Client: My starting design is a nanobody against IstB, the IS21-like element helper ATPase from Enterobacterales.

Target sequence: MSVRPQHLLREQRKQKRLLQKARLRLEASVHDVDWQPTRNLDRSRIAQLSQNDWVVRGQNLLITGPCGCGKTYIGFALGNNGCQQGYSVQYWRLSRLLGELTHGRADGSYGRQLKQLSGTQLLILDDWGLEALSSAHRNDLLEVMDDRYGKSATVMISQLPTKEWYGCVGESTLADAILDRVMHNAHRLEMKGESMRKRRSLVDTK

Starting nanobody: DVQLQASGGGSVQAGGSLRLSCVASQNISSMNTMGWYRQVPGSQRERVALIYEDIEYYAGSVEGRFTISRDNAKNSIYLQMNNLKPEDSAVYYCRAFLGKEYWGQGTQVTVSS

Predicted complex (target, then binder):
């Protein structure tokens, strides 16, 4: 027989708006995470990440592991948790985001897109290293990561171990500038399970 | 105003070894990405090796022959170059990310046949 106070109702409506804007396609919860030891997941590690101190500090999180080990589920779970704590969150497959930025350059909305991405407190980029990046996409990604560096938190989800990321992005100083901003002070969650089928990194050098 | 001082270059015959050093003018930690790059005249600068925390990256052309290491107490990184080949001849630059990118002045490595 309790009636919810009016401020709790406003808070629930805010959380619902944040969840809708985040485009999180799965209602994942950190409380429903499968703690199998073969996935190299640690309850205390996820509990610490769920406090969102790294989000406030603008630190990044790198989630790696073979296909099917639950990387995207963890990303969605942390994103949902962020929304529940009042943070703005967006989820993108990386190729889709870069395609939108390319379209934004053509239609004049690029600057607005960057401002929106810079202001998003938790940005989740999935499928890092799945496809080679063109030179133009590398420039756009650098703009995004530079605007966010030290201010806003980014989650990078990849099937590739982080040591392979330097080869994946390319051999140029542009590639290194991107990785500096991605990896500096980043938390790393290296999930395990069945090894991903061998996949060579591809670099678009155009 | 951060300065990176690279040293240890020189001339050596093929099959020889050299050890490069890079000293930073401010404190470094394992959370600062540092590395070695090289450049021959007329070419783009190429990544040779990087170190960040427990991650080490090596270009395919030097893997197994070169080893990067870090000594935070001395604000330094090193590049041990073994079994040197003439194609390793270049100016070697150290680079650090300390909030932004910093470059050393370079040190020449020349490997003769």
């Amino acid at each position: 027989m309790s009636v919810r106070p009016q401020h709790l109702l406003r808070e629930q409506r805010k959380q619902k708006r944040l969840l809708q804007k985040a485009r999180l396609r799965l209602e994942a919860s950190v409380h429903d995470v499968d703690w199998q030891p073969t996935r190299n997941l640690d309850r205390s590690r996820i509990a610490q990440l769920s406090q969102n101190d790294w989000v406030v500090r603008g630190q990044n999180l790198l989630i790696t592991g073979p296909c099917g080990c639950g990387k995207t589920y963890i990303g969605f779970a942390l994103g949902n948790n962020g929304c529940q704590q009042g943070y703005s969150v967006q989820y993108w497959r990386l190729s889709r985001l870069l395609g939108e930025l390319t379209h934004g350059r053509a239609d004049g909305s690029y600057g607005r897109q960057l401002k929106q991405l810079s202001g998003t407190q938790l940005l989740i980029l999935d499928d890092w290293g799945l496809e080679a990046l063109s030179s133009a996409h590398r420039n756009d990604l650098l703009e995004v990561m530079d605007d966010r560096y030290g201010k806003s938190a980014t989650v990078m989800i990849s099937q590739l171990p982080t040591k392979e990321w330097y080869g994946c992005v390319g051999e140029s100083t542009l590639a290194d500038a991107i990785l500096d901003r991605v990896m500096h002070n980043a938390h790393r969650l290296e999930m395990k399970g069945e090894s991903m089928r061998k996949r060579r990194s591809l670099v678009d050098t155009k | 105003d951060v300065q990176l001082q690279a040293s240890g270059g020189g001339s050596v015959q093929a099959g020889g070894s050299l050890r490069l050093s890079c000293v930073a003018s401010q404190n470094i930690s394992s959370m600062n990405t540092m590395g070695w790059y090289r450049q021959v005249p007329g070419s783009q600068r190429e990544r040779v090796a990087l170190i960040y925390e427990d991650i080490e990256y090596y270009a395919g052309s030097v893997e197994g022959r070169f080893t990067i290491s870090r000594d935070n107490a001395k604000n330094s990184i090193y590049l041990q170059m073994n079994n040197l080949k003439p194609e390793d001849s270049a100016v070697y630059y150290c680079r650090a990310f300390l909030g932004k990118e910093y470059w050393g002045q370079g040190t020449q490595v020349t490997v003769s046949s």

How does it sit?

Consultant: All structures and binding effects here are computed, not measured. Numbering runs sequentially along each chain, without an antibody scheme.

The nanobody's CDR2 covers the target's T162, K163, Y166 and M183, and its E53 and D54 pair with the target's R188. From CDR3, R95 pairs with the target's D180, while F97 rests against Y149, D180, R181 and H184. Framework residues Y37 and R47 hold the target's D176, and M31 in CDR1 meets H184 and N185.

Client: Following E101→G in CDR3, how does the candidate compare with its parent, the best design so far?

Consultant: It is predicted to bind worse. The binder's E101 forms a salt bridge with the target's R181, though it also lies near the like-charged D180. Glycine makes no lasting contact, so removing the repulsion apparently does not repay the lost attraction.

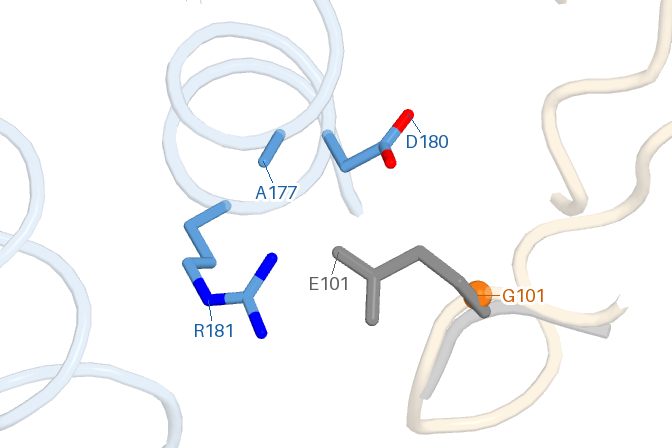
E101→G near the target's A177, D180 and R181, with the old side chain gray, the new residue orange and target residues blue. Throughout, dashed lines are the polar contacts of just the one model drawn; a bond that most other predictions lack is treated as absent in the text.

Client: How would binding shift with L50→R in CDR2?

Consultant: It would likely weaken greatly. Leucine lies against the target's Y166, whereas the arginine candidate has no reliable placement on the target. A long, charged side chain plausibly fits poorly in this hydrophobic contact.

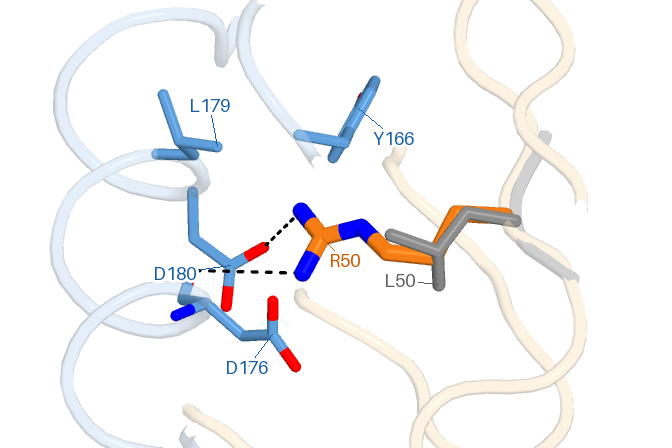
L50→R beside the target's Y166, D176, L179 and D180.

Client: Does N32→D in CDR1 retain, exceed or fall short of the parent's binding?

Consultant: It is predicted to exceed it. Asparagine only grazes the target's H184, while aspartate hydrogen-bonds to it, perhaps because a carboxylate is the stronger acceptor. The gain comes despite the binder's R47 easing off Y166 and its Y52 losing contacts with H184 and N185. This candidate becomes the parent.

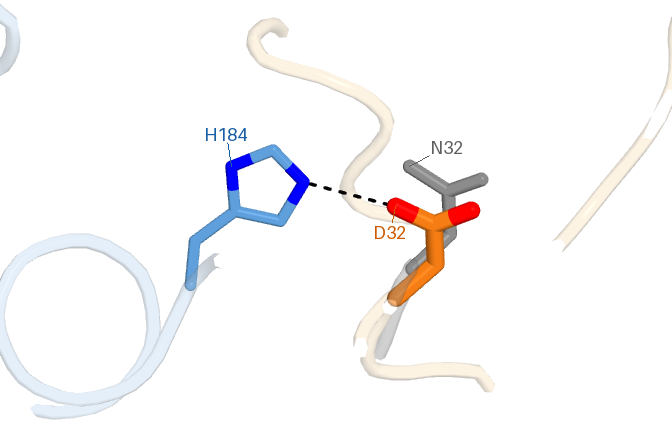
N32→D beside the target's H184.

Client: What is the net effect of T33→S, next door?

Consultant: A predicted loss. Both residues merely brush the target's Y166 and D180, so their own contacts do not explain it. However, the binder's D32 loses its hydrogen bond to H184, even as neighbors gain contacts. Threonine's methyl group may help position the loop.

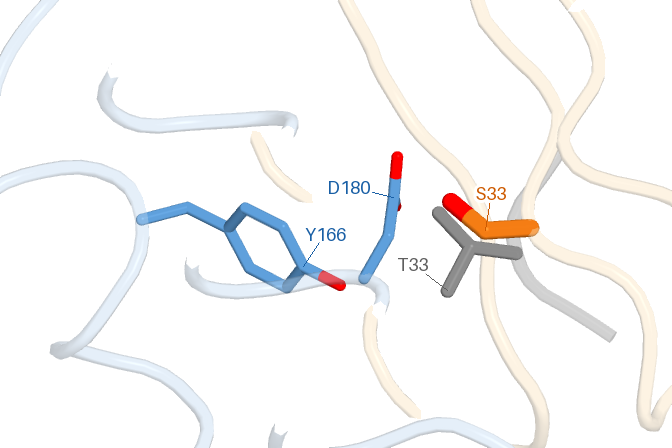
T33→S near the target's Y166 and D180.

Client: How does E53→D in CDR2 compare with the parent?

Consultant: It binds better in the model. Both acids lie against the target's R188 and form a salt bridge with it, but the binder's M31 now gains a backbone-to-backbone hydrogen bond with N185. The shorter side chain may let the loops settle more favorably. The new parent carries both D32 and D53.

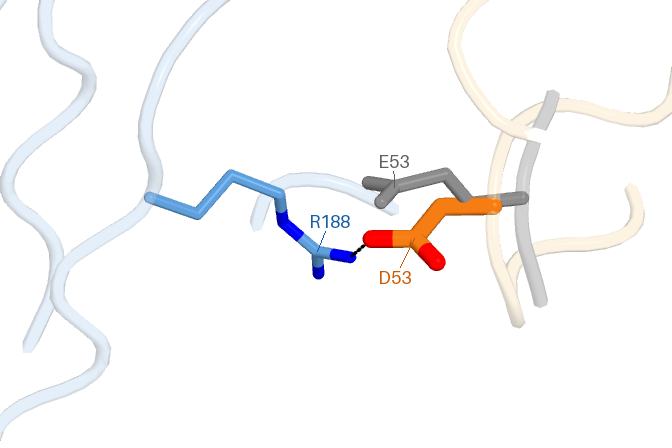
E53→D beside the target's R188.

Client: What would Y52→M in CDR2 do to binding?

Consultant: It would probably weaken it. Tyrosine both presses against the target's M183 and hydrogen-bonds to its backbone. Methionine keeps the packing but has no hydroxyl for that bond, and the link between the binder's M31 and N185 also goes.

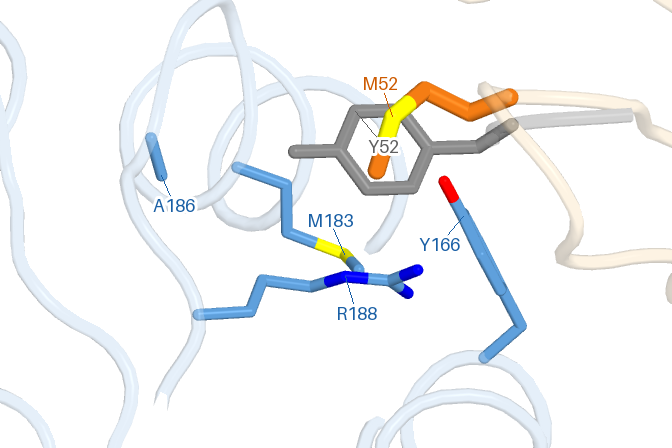
Y52→M among the target's Y166, M183, A186 and R188.

Client: Does R95→T in CDR3 match the parent, beat it or fall short?

Consultant: It is predicted to fall far short. Arginine forms a salt bridge with the target's D180, and with threonine the model cannot place the binder with any certainty. A short, neutral side chain presumably leaves that acid without a partner.

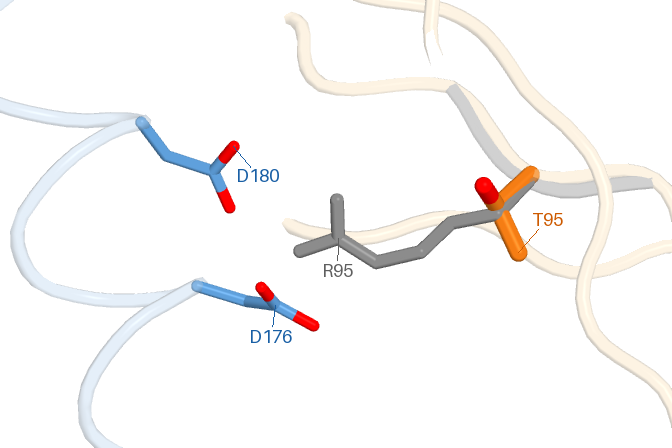
R95→T near the target's D176 and D180, with the candidate laid onto the parent's pose.

Client: What is the net effect of D53→Y?

Consultant: A computed loss in binding. Tyrosine still leans on the target's R188 but cannot form aspartate's salt bridge, and the binder's I55 loses its own contact with R188. An aromatic ring seems a poor substitute for the charge.

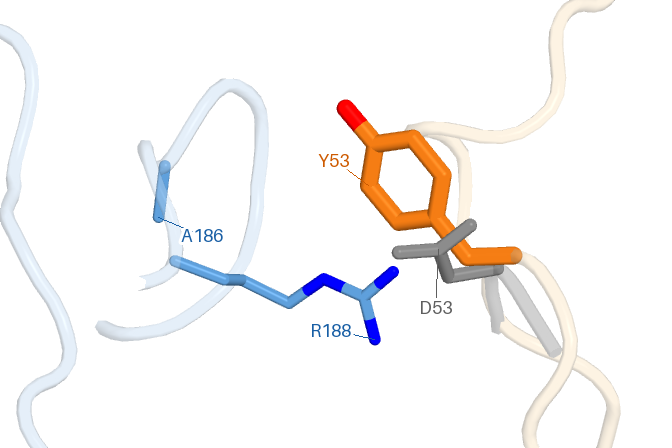
D53→Y beside the target's A186 and R188.

Client: Following Y57→R in CDR2, how does the binder compare?

Consultant: It is predicted to bind far worse. Tyrosine sits against the target's Y166 and hydrogen-bonds to E171. Arginine still touches Y166 but bonds to the backbone of K163 instead. Although it could in principle pair with E171, it does not here, and its flexible chain probably replaces the ring poorly.

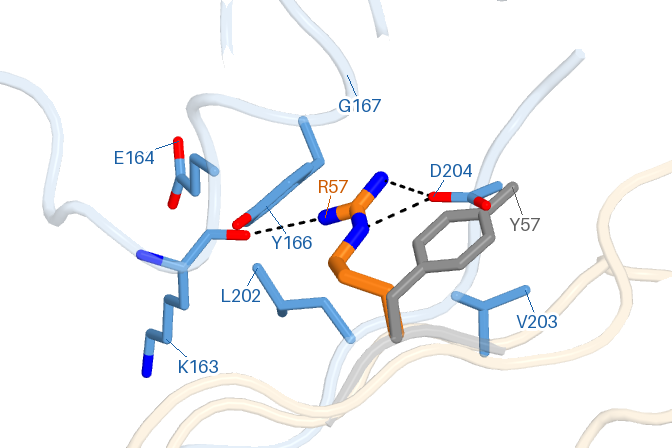
Y57→R near the target's K163, E164, Y166 and G167, with the parent laid onto the candidate's pose.

Client: How would binding shift with I55→R, in the same loop?

Consultant: It would likely drop sharply. Isoleucine nestles against the target's T162, K163 and R188. Arginine keeps the K163 contact and gains a salt bridge with E190, but gives up the other packing and brings positive charge close to R188. Those costs appear to outweigh the new pairing.

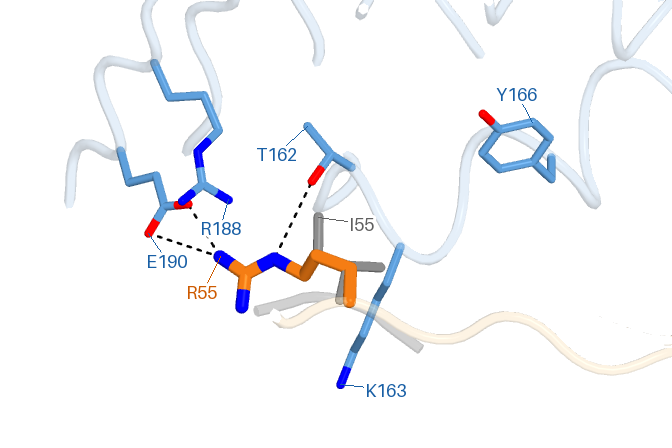
I55→R among the target's T162, K163, Y166, R188 and E190.

Client: Does D32→S retain, exceed or fall short of the parent's binding?

Consultant: It falls well short in the prediction. Serine scarcely reaches the target's H184, so aspartate's hydrogen bond is gone, and the binder's Y57 also loses its bond to E171. Contacts gained elsewhere do not compensate. Taken with the asparagine result, this suggests that polarity alone is not enough here.

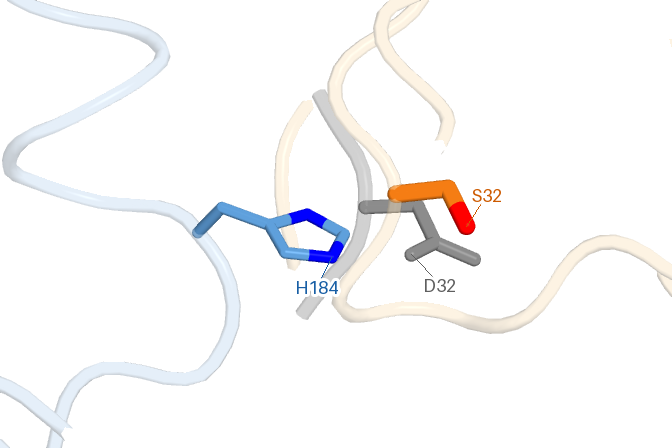
D32→S beside the target's H184.

Client: And the net effect of D53→N?

Consultant: A predicted loss. Asparagine is about the size of aspartate but neutral, and the salt bridge and packing with the target's R188 dwindle to a glancing touch. That points to charge as the important property.

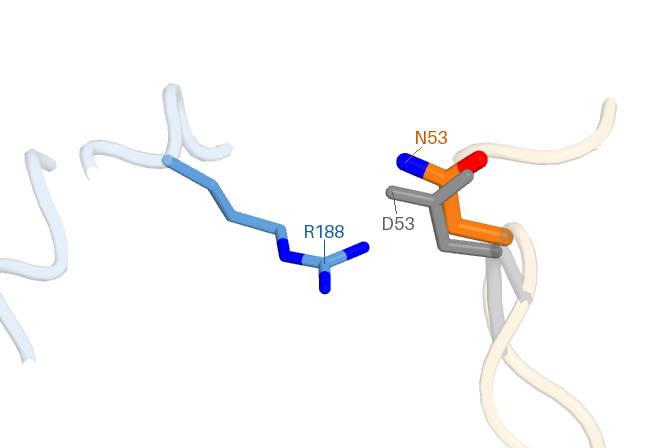
D53→N beside the target's R188.

Client: How does R95→K compare with the parent?

Consultant: It is expected to bind comparably. Lysine preserves the salt bridge with the target's D180, and the binder's F97 gains a contact with R181. Either long, positive side chain seems to serve. With no clear gain, the parent keeps arginine.

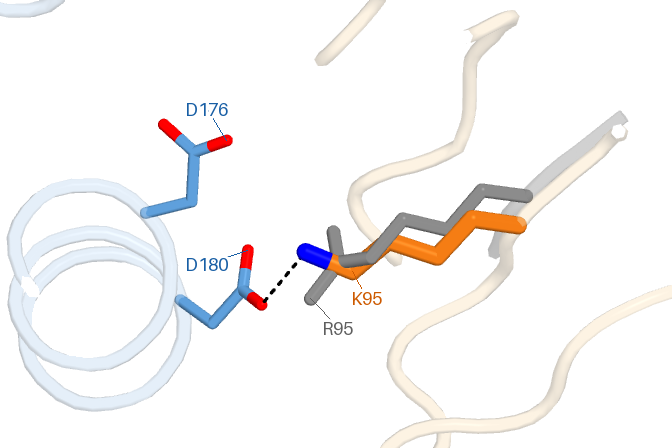
R95→K near the target's D176 and D180.

Client: What would Y52→R do to binding?

Consultant: It would probably weaken it severely. Arginine reproduces tyrosine's packing and hydrogen bond with the target's M183, but places a positive charge near R188. Despite some new contacts elsewhere, the binder loses D54's salt bridge with R188, I55's contact with T162 and M31's bond to N185. Repulsion plausibly unsettles the surrounding interface.

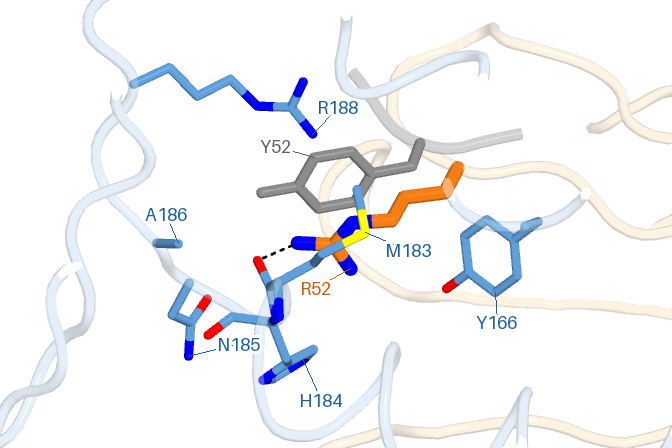
Y52→R among the target's Y166, M183, H184, N185, A186 and R188.

Client: Does Y52→L keep the parent's binding, surpass it or fall short?

Consultant: It is predicted to fall short. Like methionine, leucine stays against the target's M183 without bonding to its backbone, and the binder's M31 again loses its bond to N185. Hydrophobic bulk seems to do only part of tyrosine's job.

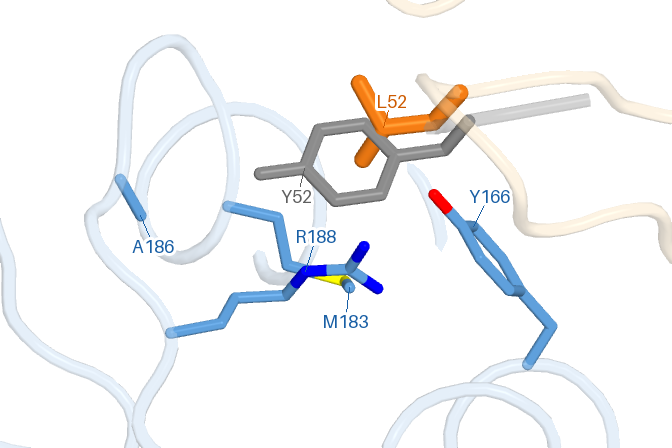
Y52→L among the target's Y166, M183, A186 and R188.

Client: What is the net effect of Y52→S?

Consultant: A large predicted loss. Serine has a hydroxyl but neither bonds to nor touches the target's M183, and only skims Y166 and R188. The binder's M31 loses its N185 bond here too. Together, the swaps suggest that this position needs bulk and a far-reaching hydrogen-bond donor, without positive charge.

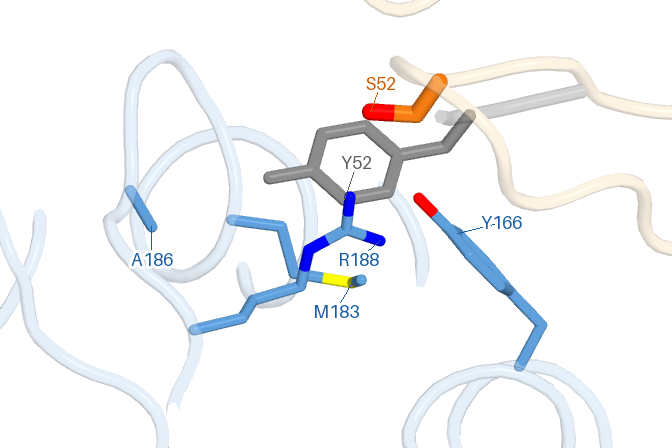
Y52→S among the target's Y166, M183, A186 and R188.

Client: Which design comes out best overall?

Consultant: The one carrying N32→D and E53→D. It is predicted to bind far better than the starting nanobody, and its interface is modelled with confidence.

Final sequence: DVQLQASGGGSVQAGGSLRLSCVASQNISSMDTMGWYRQVPGSQRERVALIYDDIEYYAGSVEGRFTISRDNAKNSIYLQMNNLKPEDSAVYYCRAFLGKEYWGQGTQVTVSS

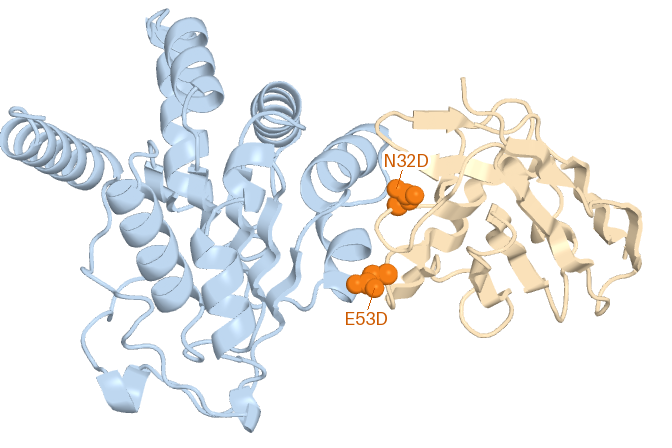
The whole final complex, with the target pale blue, the binder pale orange and the side chains changed by N32→D and E53→D as orange spheres.

Client: So what does this target want from a binder?

Consultant: The predictions favor well-placed charges around a hydrophobic and aromatic patch. They prefer aspartate at binder position 32, facing the target's H184, and an acid at 53, facing R188, with aspartate ahead of glutamate. Position 95 takes arginine or lysine to pair with D180.

In the patch, they favor the binder's L50 and Y57 against Y166, I55 against T162, K163 and R188, and Y52 both packing and bonding with M183. T33 and E101 are worth keeping over serine and glycine, though E101's salt bridge with R181 is absent from the final model. The binder's M31, Y37, R47, D54 and F97 also carry the interface, but no swap tests them.

The predictions argue against neutral residues at 32, 53 or 95, against smaller side chains at 52, and against arginine at 50, 52, 55 or 57, even where it makes a hydrogen bond or salt bridge of its own.